Variants of a minibinder against GroEL

The target was the bacterial molecular chaperone GroEL.

Target sequence: MASKNYVALLFHKGAILEDKYHTLIQQTEKVQAARQLRFENLEEIQARREEIKYYIAEAIKAEKAGKKVEMKKTEEYVIPKELEAKFEEMPQLESSFYKLTPGRQHQYIYHIGQAKRSETRQKRVEKYINQILEGKGMHDK

Starting binder sequence: MTLKEFRRELAKLASQKLTPGVTFVYDSSEDYEKMSDKQLKKKMKSLKRIAKKAREIFEEVIAEQ

Predicted complex (target, then binder):
């Protein structure tokens, strides 16, 4: 039994940052670039101020230098390529998507993948971005 | 705070950038769909306080650059 409630700073290119404190977390093995610093409460953030400053400074340097994360090729994923492309563009969308229950994830994947044309699949991805960011399943209002 | 409102506010919080390349997120093993309106309100208030502190730390880093 893992996981507690937490908030996190999501470092979009976390994989290329030096992990000096060994506290960067990969949310799932499928998340290639993004990493999280996780906190359960305000007191923890205050206690870890220097650590947080370090990682933020490293992230700023990486952005200034134009560093990129080299993405590995993927094979046989259920995930439509248009959704995967959007995850690469918006790492926070990927984080939010994988927080959904498996059933909700499947509903989006199935609906998006049913479209015969890539253009239609892309439009469906665009349609649901905000719902996914809000932690909603496809049918939540 | 209703569940619908909580989801909307959470999405706003999760979409906020502190700097290019760093955003704020919330994750939970608990099903917030089971929380009462009062519990959701308290949770959101706590999340916003945490996010505010993180932003303050970011601003300190920028000021030190």
């Amino acid at each position: 039994m893992a996981s507690k409630n937490y908030v996190a700073l999501l470092f979009h290119k976390g994989a290329i940052l030096e992990d000096k404190y060994h506290t960067l977390i990969q949310q799932t093995e499928k998340v290639q670039a993004a990493r999280q610093l996780r906190f359960e409460n305000l007191e923890e953030i205050q206690a870890r101020r220097e650590e947080i400053k370090y990682y933020i400074a490293e992230a700023i340097k990486a952005e200034k230098a134009g560093k990129k994360v080299e993405m590995k090729k993927t094979e046989e994923y259920v995930i439509p390529k248009e959704l995967e492309a959007k995850f690469e563009e918006m790492p926070q969308l990927e984080s939010s998507f994988y927080k959904l229950t498996p059933g909700r994830q499947h509903q989006y994947i199935y609906h998006i993948g049913q479209a015969k044309r890539s253009e239609t699949r892309q439009k469906r991805v665009e349609k649901y971005i905000n719902q996914i960011l809000e932690g909603k399943g496809m049918h939540d209002k | 705070m209703t569940l619908k409102e909580f989801r909307r506010e959470l999405a706003k919080l999760a979409s906020q950038k502190l700097t290019p390349g760093v955003t704020f997120v919330y994750d939970s093993s608990e099903d917030y769909e089971k929380m009462s309106d009062k519990q959701l309100k308290k949770k959101m208030k706590s999340l916003k306080r945490i996010a505010k502190k993180a932003r303050e730390i970011f601003e300190e880093v920028i000021a030190e650059q």

All structures and binding effects described here were predicted; none were measured.

(1) The binder edits Ala11→Ser + Gly21→Pro came out level in the prediction with the starting design, which remained the reference. Ser11 only grazed target Leu133 and Glu134, against which alanine had rested. Pro21 kept the backbone hydrogen bond to target His12 and added contacts with target Ala59 and Glu63, with no net benefit for the pair.

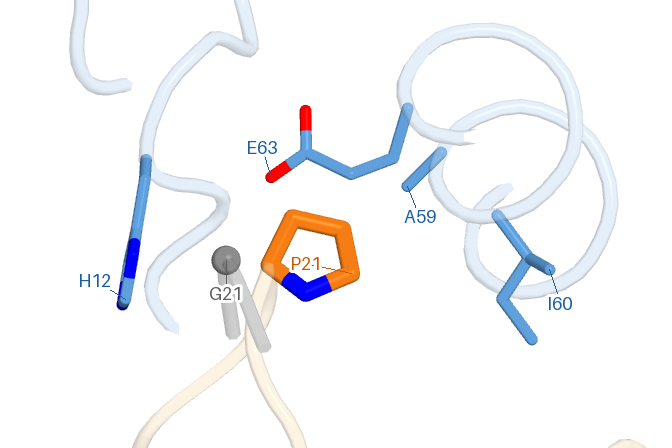
Gly21→Pro, with the old residue in gray, the new one in orange, and target His12, Ala59, Ile60 and Glu63 in blue. Dashes in these pictures mark polar contacts in a single prediction; the text follows the consensus of the predictions, so the two can differ.

(2) Lys4→Tyr + Phe24→Trp left the prediction essentially unchanged and was not retained. Neither residue at position 4, in the binder's first helix, touched the target steadily. In its second strand, Trp24 lay against target Val7 as phenylalanine had, so the larger ring found no additional partner.

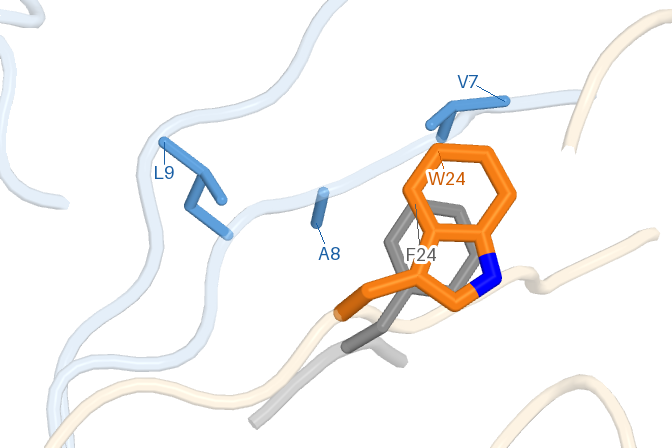
Phe24→Trp beside target Val7, Ala8 and Leu9.

(3) The mutant Ser28→Leu + Tyr32→Trp tied with the reference and was set aside. Leucine, lacking serine's hydroxyl, replaced a hydrogen bond to target Asn5 with simple packing, which suggested that the bond was dispensable. Binder loop position 32 made no lasting target contact with either ring.

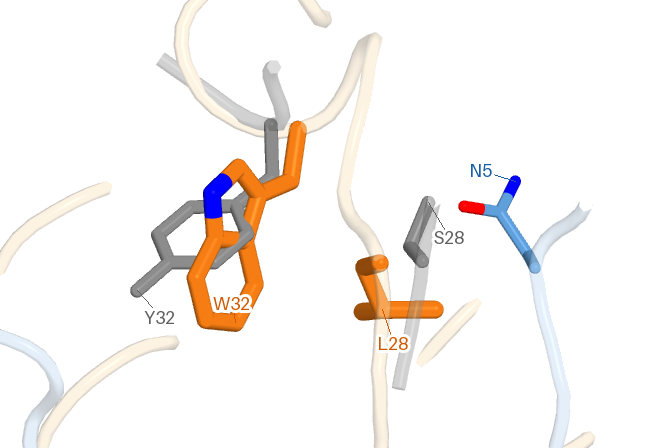
Ser28→Leu + Tyr32→Trp with target Asn5, the old binder superimposed on the new pose.

(4) Val22→Ile + Ala51→Leu came out ahead in the prediction and became the reference. On the binder's second strand, Val22 had touched target Phe11, whereas Ile22 also reached target Leu9, Ile56 and Ala59. Its extra carbon plausibly filled a hydrophobic space between the target's strand and helix. Binder position 51 had no steady target contact before or after, although a contribution from leucine within the binder could not be excluded.

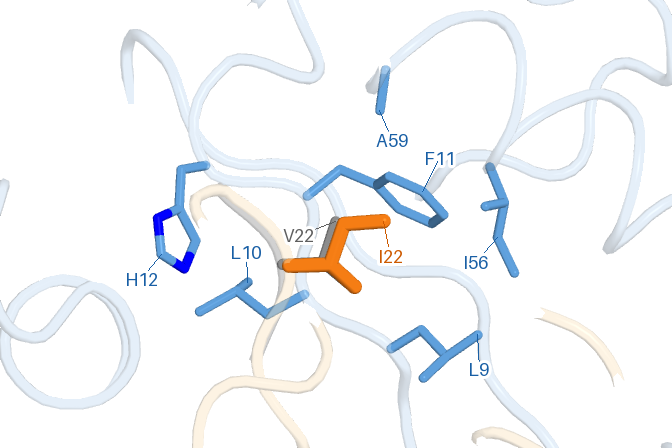
Val22→Ile among target Leu9, Phe11, Ile56 and Ala59.

(5) With Asp27→Lys + Ser29→Gly, the prediction held level and the reference stood. Lys27 retained backbone pairing and packing with target Tyr6 but lost aspartate's additional hydrogen bond to it and a salt bridge to target Lys99. Gly29 bonded through its backbone to target Asn5, whereas serine had bonded to the backbone of target Ser3. These polar side chains appeared replaceable while the strand pairing persisted.

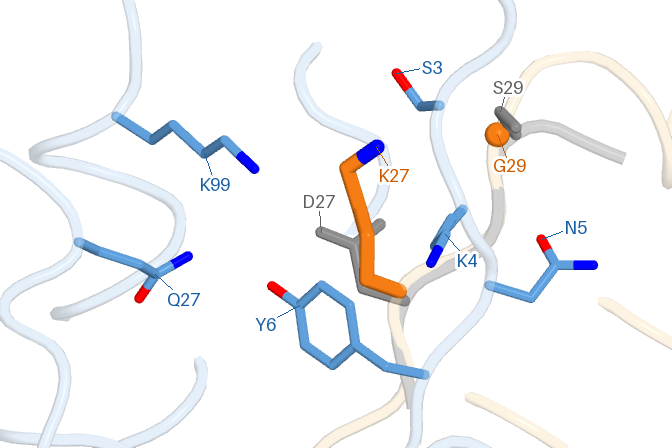
Asp27→Lys + Ser29→Gly with target Ser3, Asn5, Tyr6 and Lys99.

(6) Thr23→Ile + Tyr26→Val came out neither ahead nor behind and was not kept. Ile23 preserved the backbone bond to target Leu10 and leaned on that residue, giving up threonine's hydrogen bond to target His12. The smaller Val26 largely lost tyrosine's contact with target Val7. Both new residues are β-branched and suit strands, which may explain the tolerance.

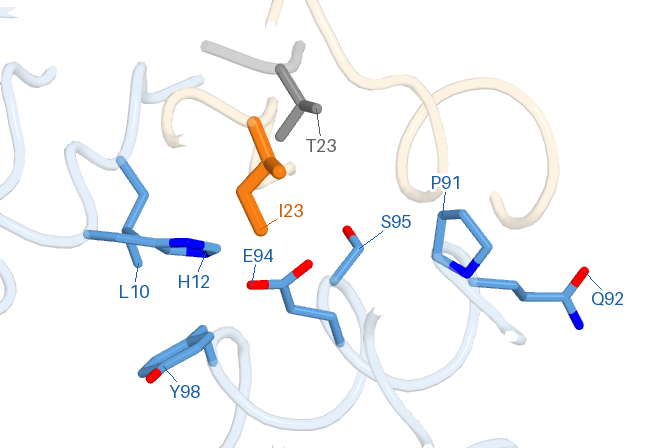
Thr23→Ile with target Leu10, His12, Gln92 and neighbouring residues.

(7) The single edit Phe58→Ile put the mutant ahead in the prediction and was carried forward. In the binder's second helix, phenylalanine had touched target Ile56 and Ile60; isoleucine touched only the former. Binder Ile50 and Ile57 also lost some target contacts. The contacts therefore did not explain the gain, although the smaller side chain may have fitted this particular helix arrangement more easily.

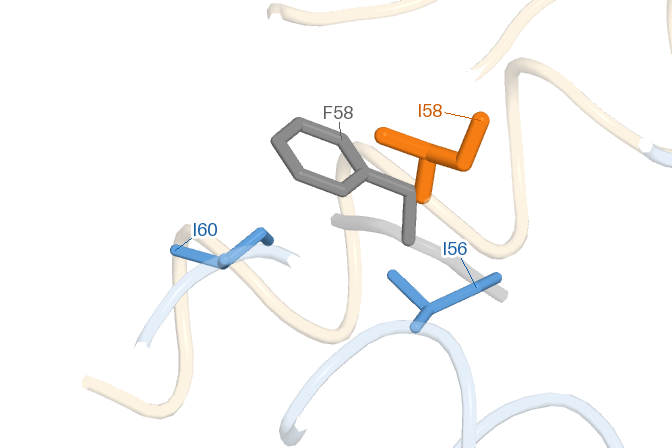
Phe58→Ile beside target Ile56 and Ile60.

(8) Ser28→Pro + Ile58→Phe came out behind in the prediction and was dropped. Pro28 lost serine's hydrogen bond and packing with target Asn5, and nearby strand contacts shifted. Phe58 regained target Ile60, but reversed the preceding favorable edit, which alone might have accounted for the decline. Proline, with its constrained backbone and missing amide hydrogen, may also have disturbed the end of the strand.

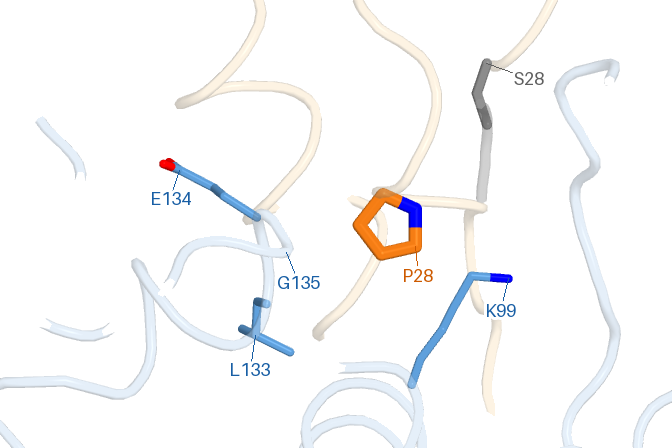
Ser28→Pro with target Lys99, Leu133, Glu134 and Gly135, the old binder superimposed on the new pose.

(9) Glu30→His + Lys43→Tyr made no appreciable difference to the prediction, so the reference was unchanged. His30, in a binder loop, lost glutamate's hydrogen bond and packing with target Asn5. Tyr43, in the second helix, settled against that same asparagine, which lysine had only brushed. One contact may have compensated for the other, or neither may have mattered much.

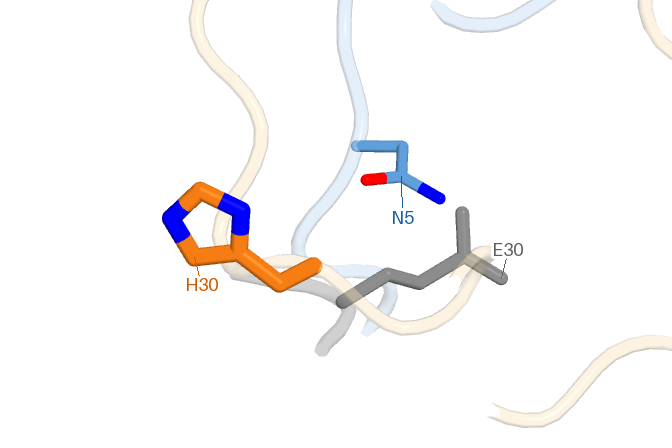
Glu30→His with target Asn5.

(10) The Thr23→Met + Ser28→Asp mutant came out even with the reference and was not adopted. Met23 kept the backbone bond to target Leu10 and still touched target His12, but no longer hydrogen-bonded to it. Asp28 disengaged from target Asn5, and binder Asp27 lost its side-chain bond to target Tyr6. Side-chain hydrogen bonds along this strand again seemed to count for little.

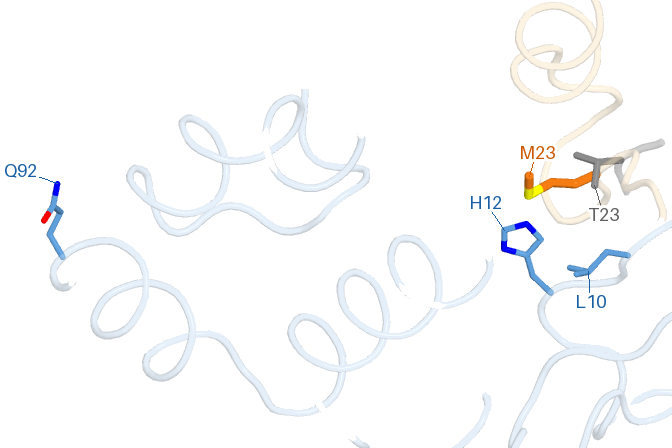
Thr23→Met beside target Leu10, His12 and Gln92.

(11) Leu18→Ile + Gly21→Leu fell behind in the prediction, leaving the reference in place. Position 18, in the binder's first strand, scarcely reached target Leu9 in either form. Leu21 kept the backbone bond to target His12 and added contacts with target Ala59, Ile60 and Glu63. However, binder Ile22 lost target Ala59, and binder Tyr26 and Asp27 lost interactions with target Tyr6. Leucine may have unsettled the adjoining strand, but the two edits were not separated.

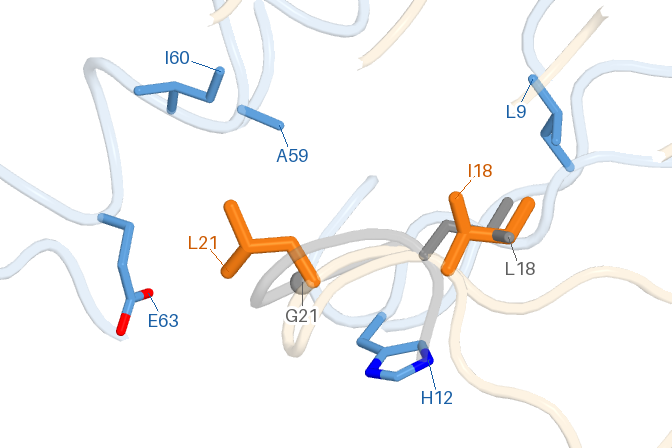
Leu18→Ile + Gly21→Leu with target Leu9, His12, Ala59, Ile60 and Glu63.

(12) For Lys53→Thr + Glu60→Trp, the prediction was a tie, and neither edit was kept. Threonine maintained the second helix's contact with target Leu42 while removing a positive charge near target Arg49. Trp60 still lay against target Lys53 but forfeited glutamate's salt bridges to it and to Arg49; binder Glu64 also lost its bridge. Relief of repulsion may have offset the lost attraction.

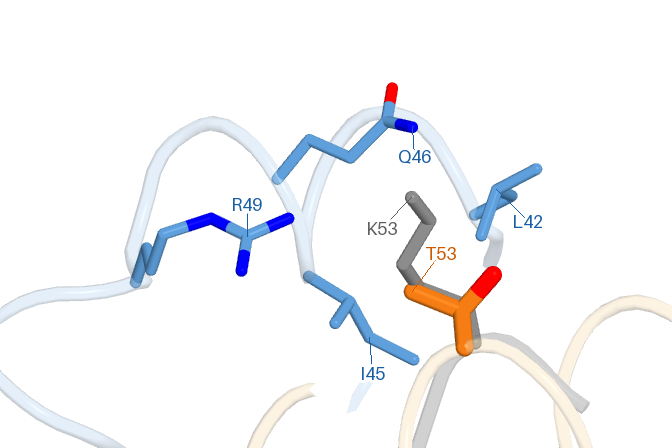
Binder Lys53→Thr with target Leu42, Ile45, Gln46 and Arg49.

(13) Pro20→Thr + Ile57→Ala came out ahead in the prediction, giving a new reference. In the binder loop, Thr20 rested against target Glu63, which proline had hardly reached. Ala57 gave up isoleucine's contact with target Arg49 and only skimmed target Leu42 and Ile45. Meanwhile, binder Ala54 replaced Ile50 against target Val7, and binder Ile58 now met target Leu9, Ile45 and Ile52. The small alanine may have let the second helix reseat, although neither edit was tested alone.

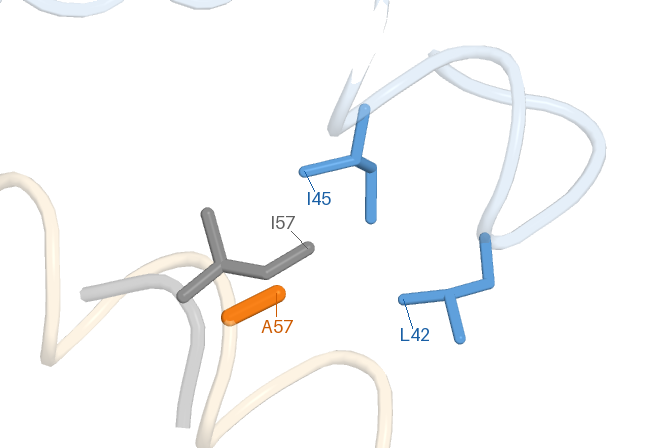
Ile57→Ala with target Leu42 and Ile45, the old binder superimposed on the new pose.

(14) Ile58→Phe + Val61→Leu moved ahead in the prediction, and both edits were retained. Phe58 kept isoleucine's contacts with target Leu9, Ile45 and Ile52 and extended to target Val7 and Phe39. Leu61 touched target Arg49, Ile52 and Lys53, as valine had. Binder position 58 now faced a different hydrophobic patch from that in mutants 7 and 8, apparently one with room for a ring. Leucine's greater bulk and helix propensity could also have contributed.

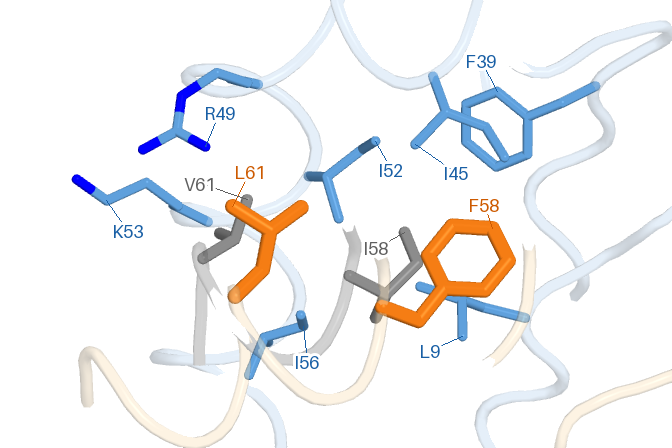
Ile58→Phe + Val61→Leu among target Leu9, Phe39, Ile45, Arg49, Ile52 and Lys53.

(15) Arg8→Ala + Gly21→Tyr came out level and was not carried forward. Binder position 8 went from no steady contact to a marginal one with target Glu134. Tyr21 kept the backbone bond to target His12 and reached target Ala59, Ile60 and Glu63, while binder Thr20 and Ile22 lost contacts in that area. Like leucine earlier, tyrosine seemed to compete with its neighbours for the same surface, here without a net penalty.

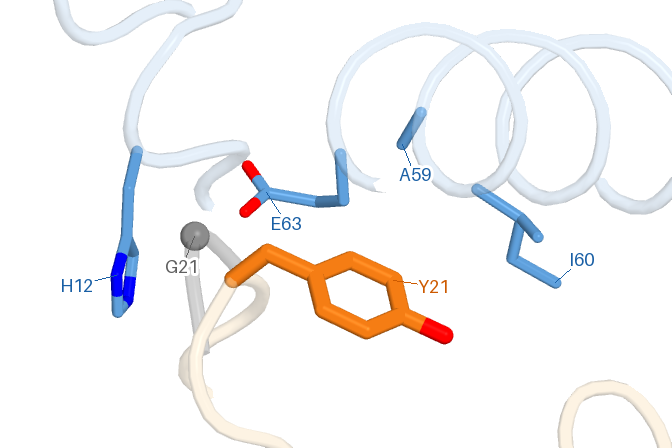
Gly21→Tyr beside target His12, Ala59, Ile60 and Glu63.

(16) The prediction placed Arg7→Glu + Ala11→Ile on a par with the reference, which was kept. Glu7 lost arginine's faint contact with target Glu134, whereas Ile11 reached that residue from a position where alanine no longer touched the target steadily. As before, editing the binder's first helix brought no evident advantage.

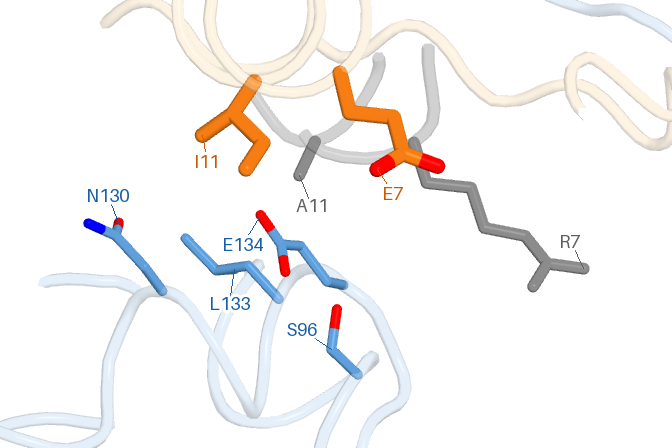
Arg7→Glu + Ala11→Ile with target Ser96, Asn130, Leu133 and Glu134.

Mutant 14 was the best overall and came out far ahead of the starting design in the prediction, with a confidently modelled interface. It carried Pro20→Thr + Val22→Ile + Ala51→Leu + Ile57→Ala + Val61→Leu, position 58 having returned to phenylalanine.

Final binder sequence: MTLKEFRRELAKLASQKLTTGITFVYDSSEDYEKMSDKQLKKKMKSLKRILKKAREAFEELIAEQ

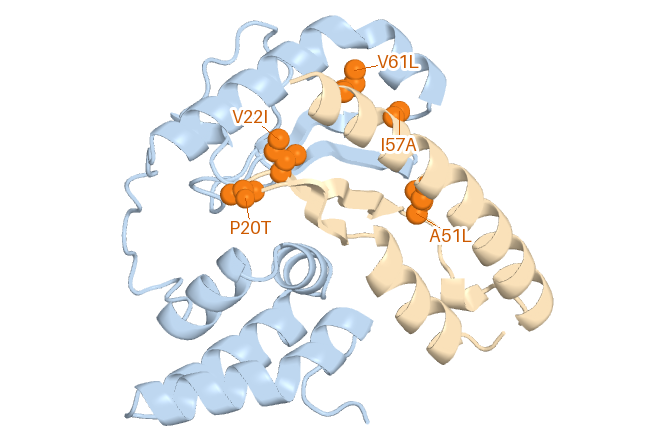
The whole final complex, with the target in pale blue, the binder in pale orange and side chains that differ from the start as orange spheres.

Taken together, the predictions favored a binder that paired with the target's strand and packed hydrophobic side chains beside it. Binder positions 21, 23, 25 and 27 made backbone hydrogen bonds to target His12, Leu10, Ala8 and Tyr6, respectively, while side-chain hydrogen bonds from binder positions 23, 27, 28 and 30 appeared optional. The favored packing placed isoleucine at binder position 22 against target Leu9, Phe11, Ile56 and Ala59, with Thr20 of the binder against target Glu63.

On the binder's second helix, the preferred combination was a small residue at 57, phenylalanine at 58 and leucine at 61, with Glu64 forming salt bridges to target Arg49 and Lys53. The choice at 58 depended on context, since isoleucine fared better before the helix contacts shifted. The predictions gave no reason to enlarge binder Gly21 or to seek contacts through the first helix. They suggested avoiding leucine at 21 and proline at 28, although each came out behind only alongside another edit.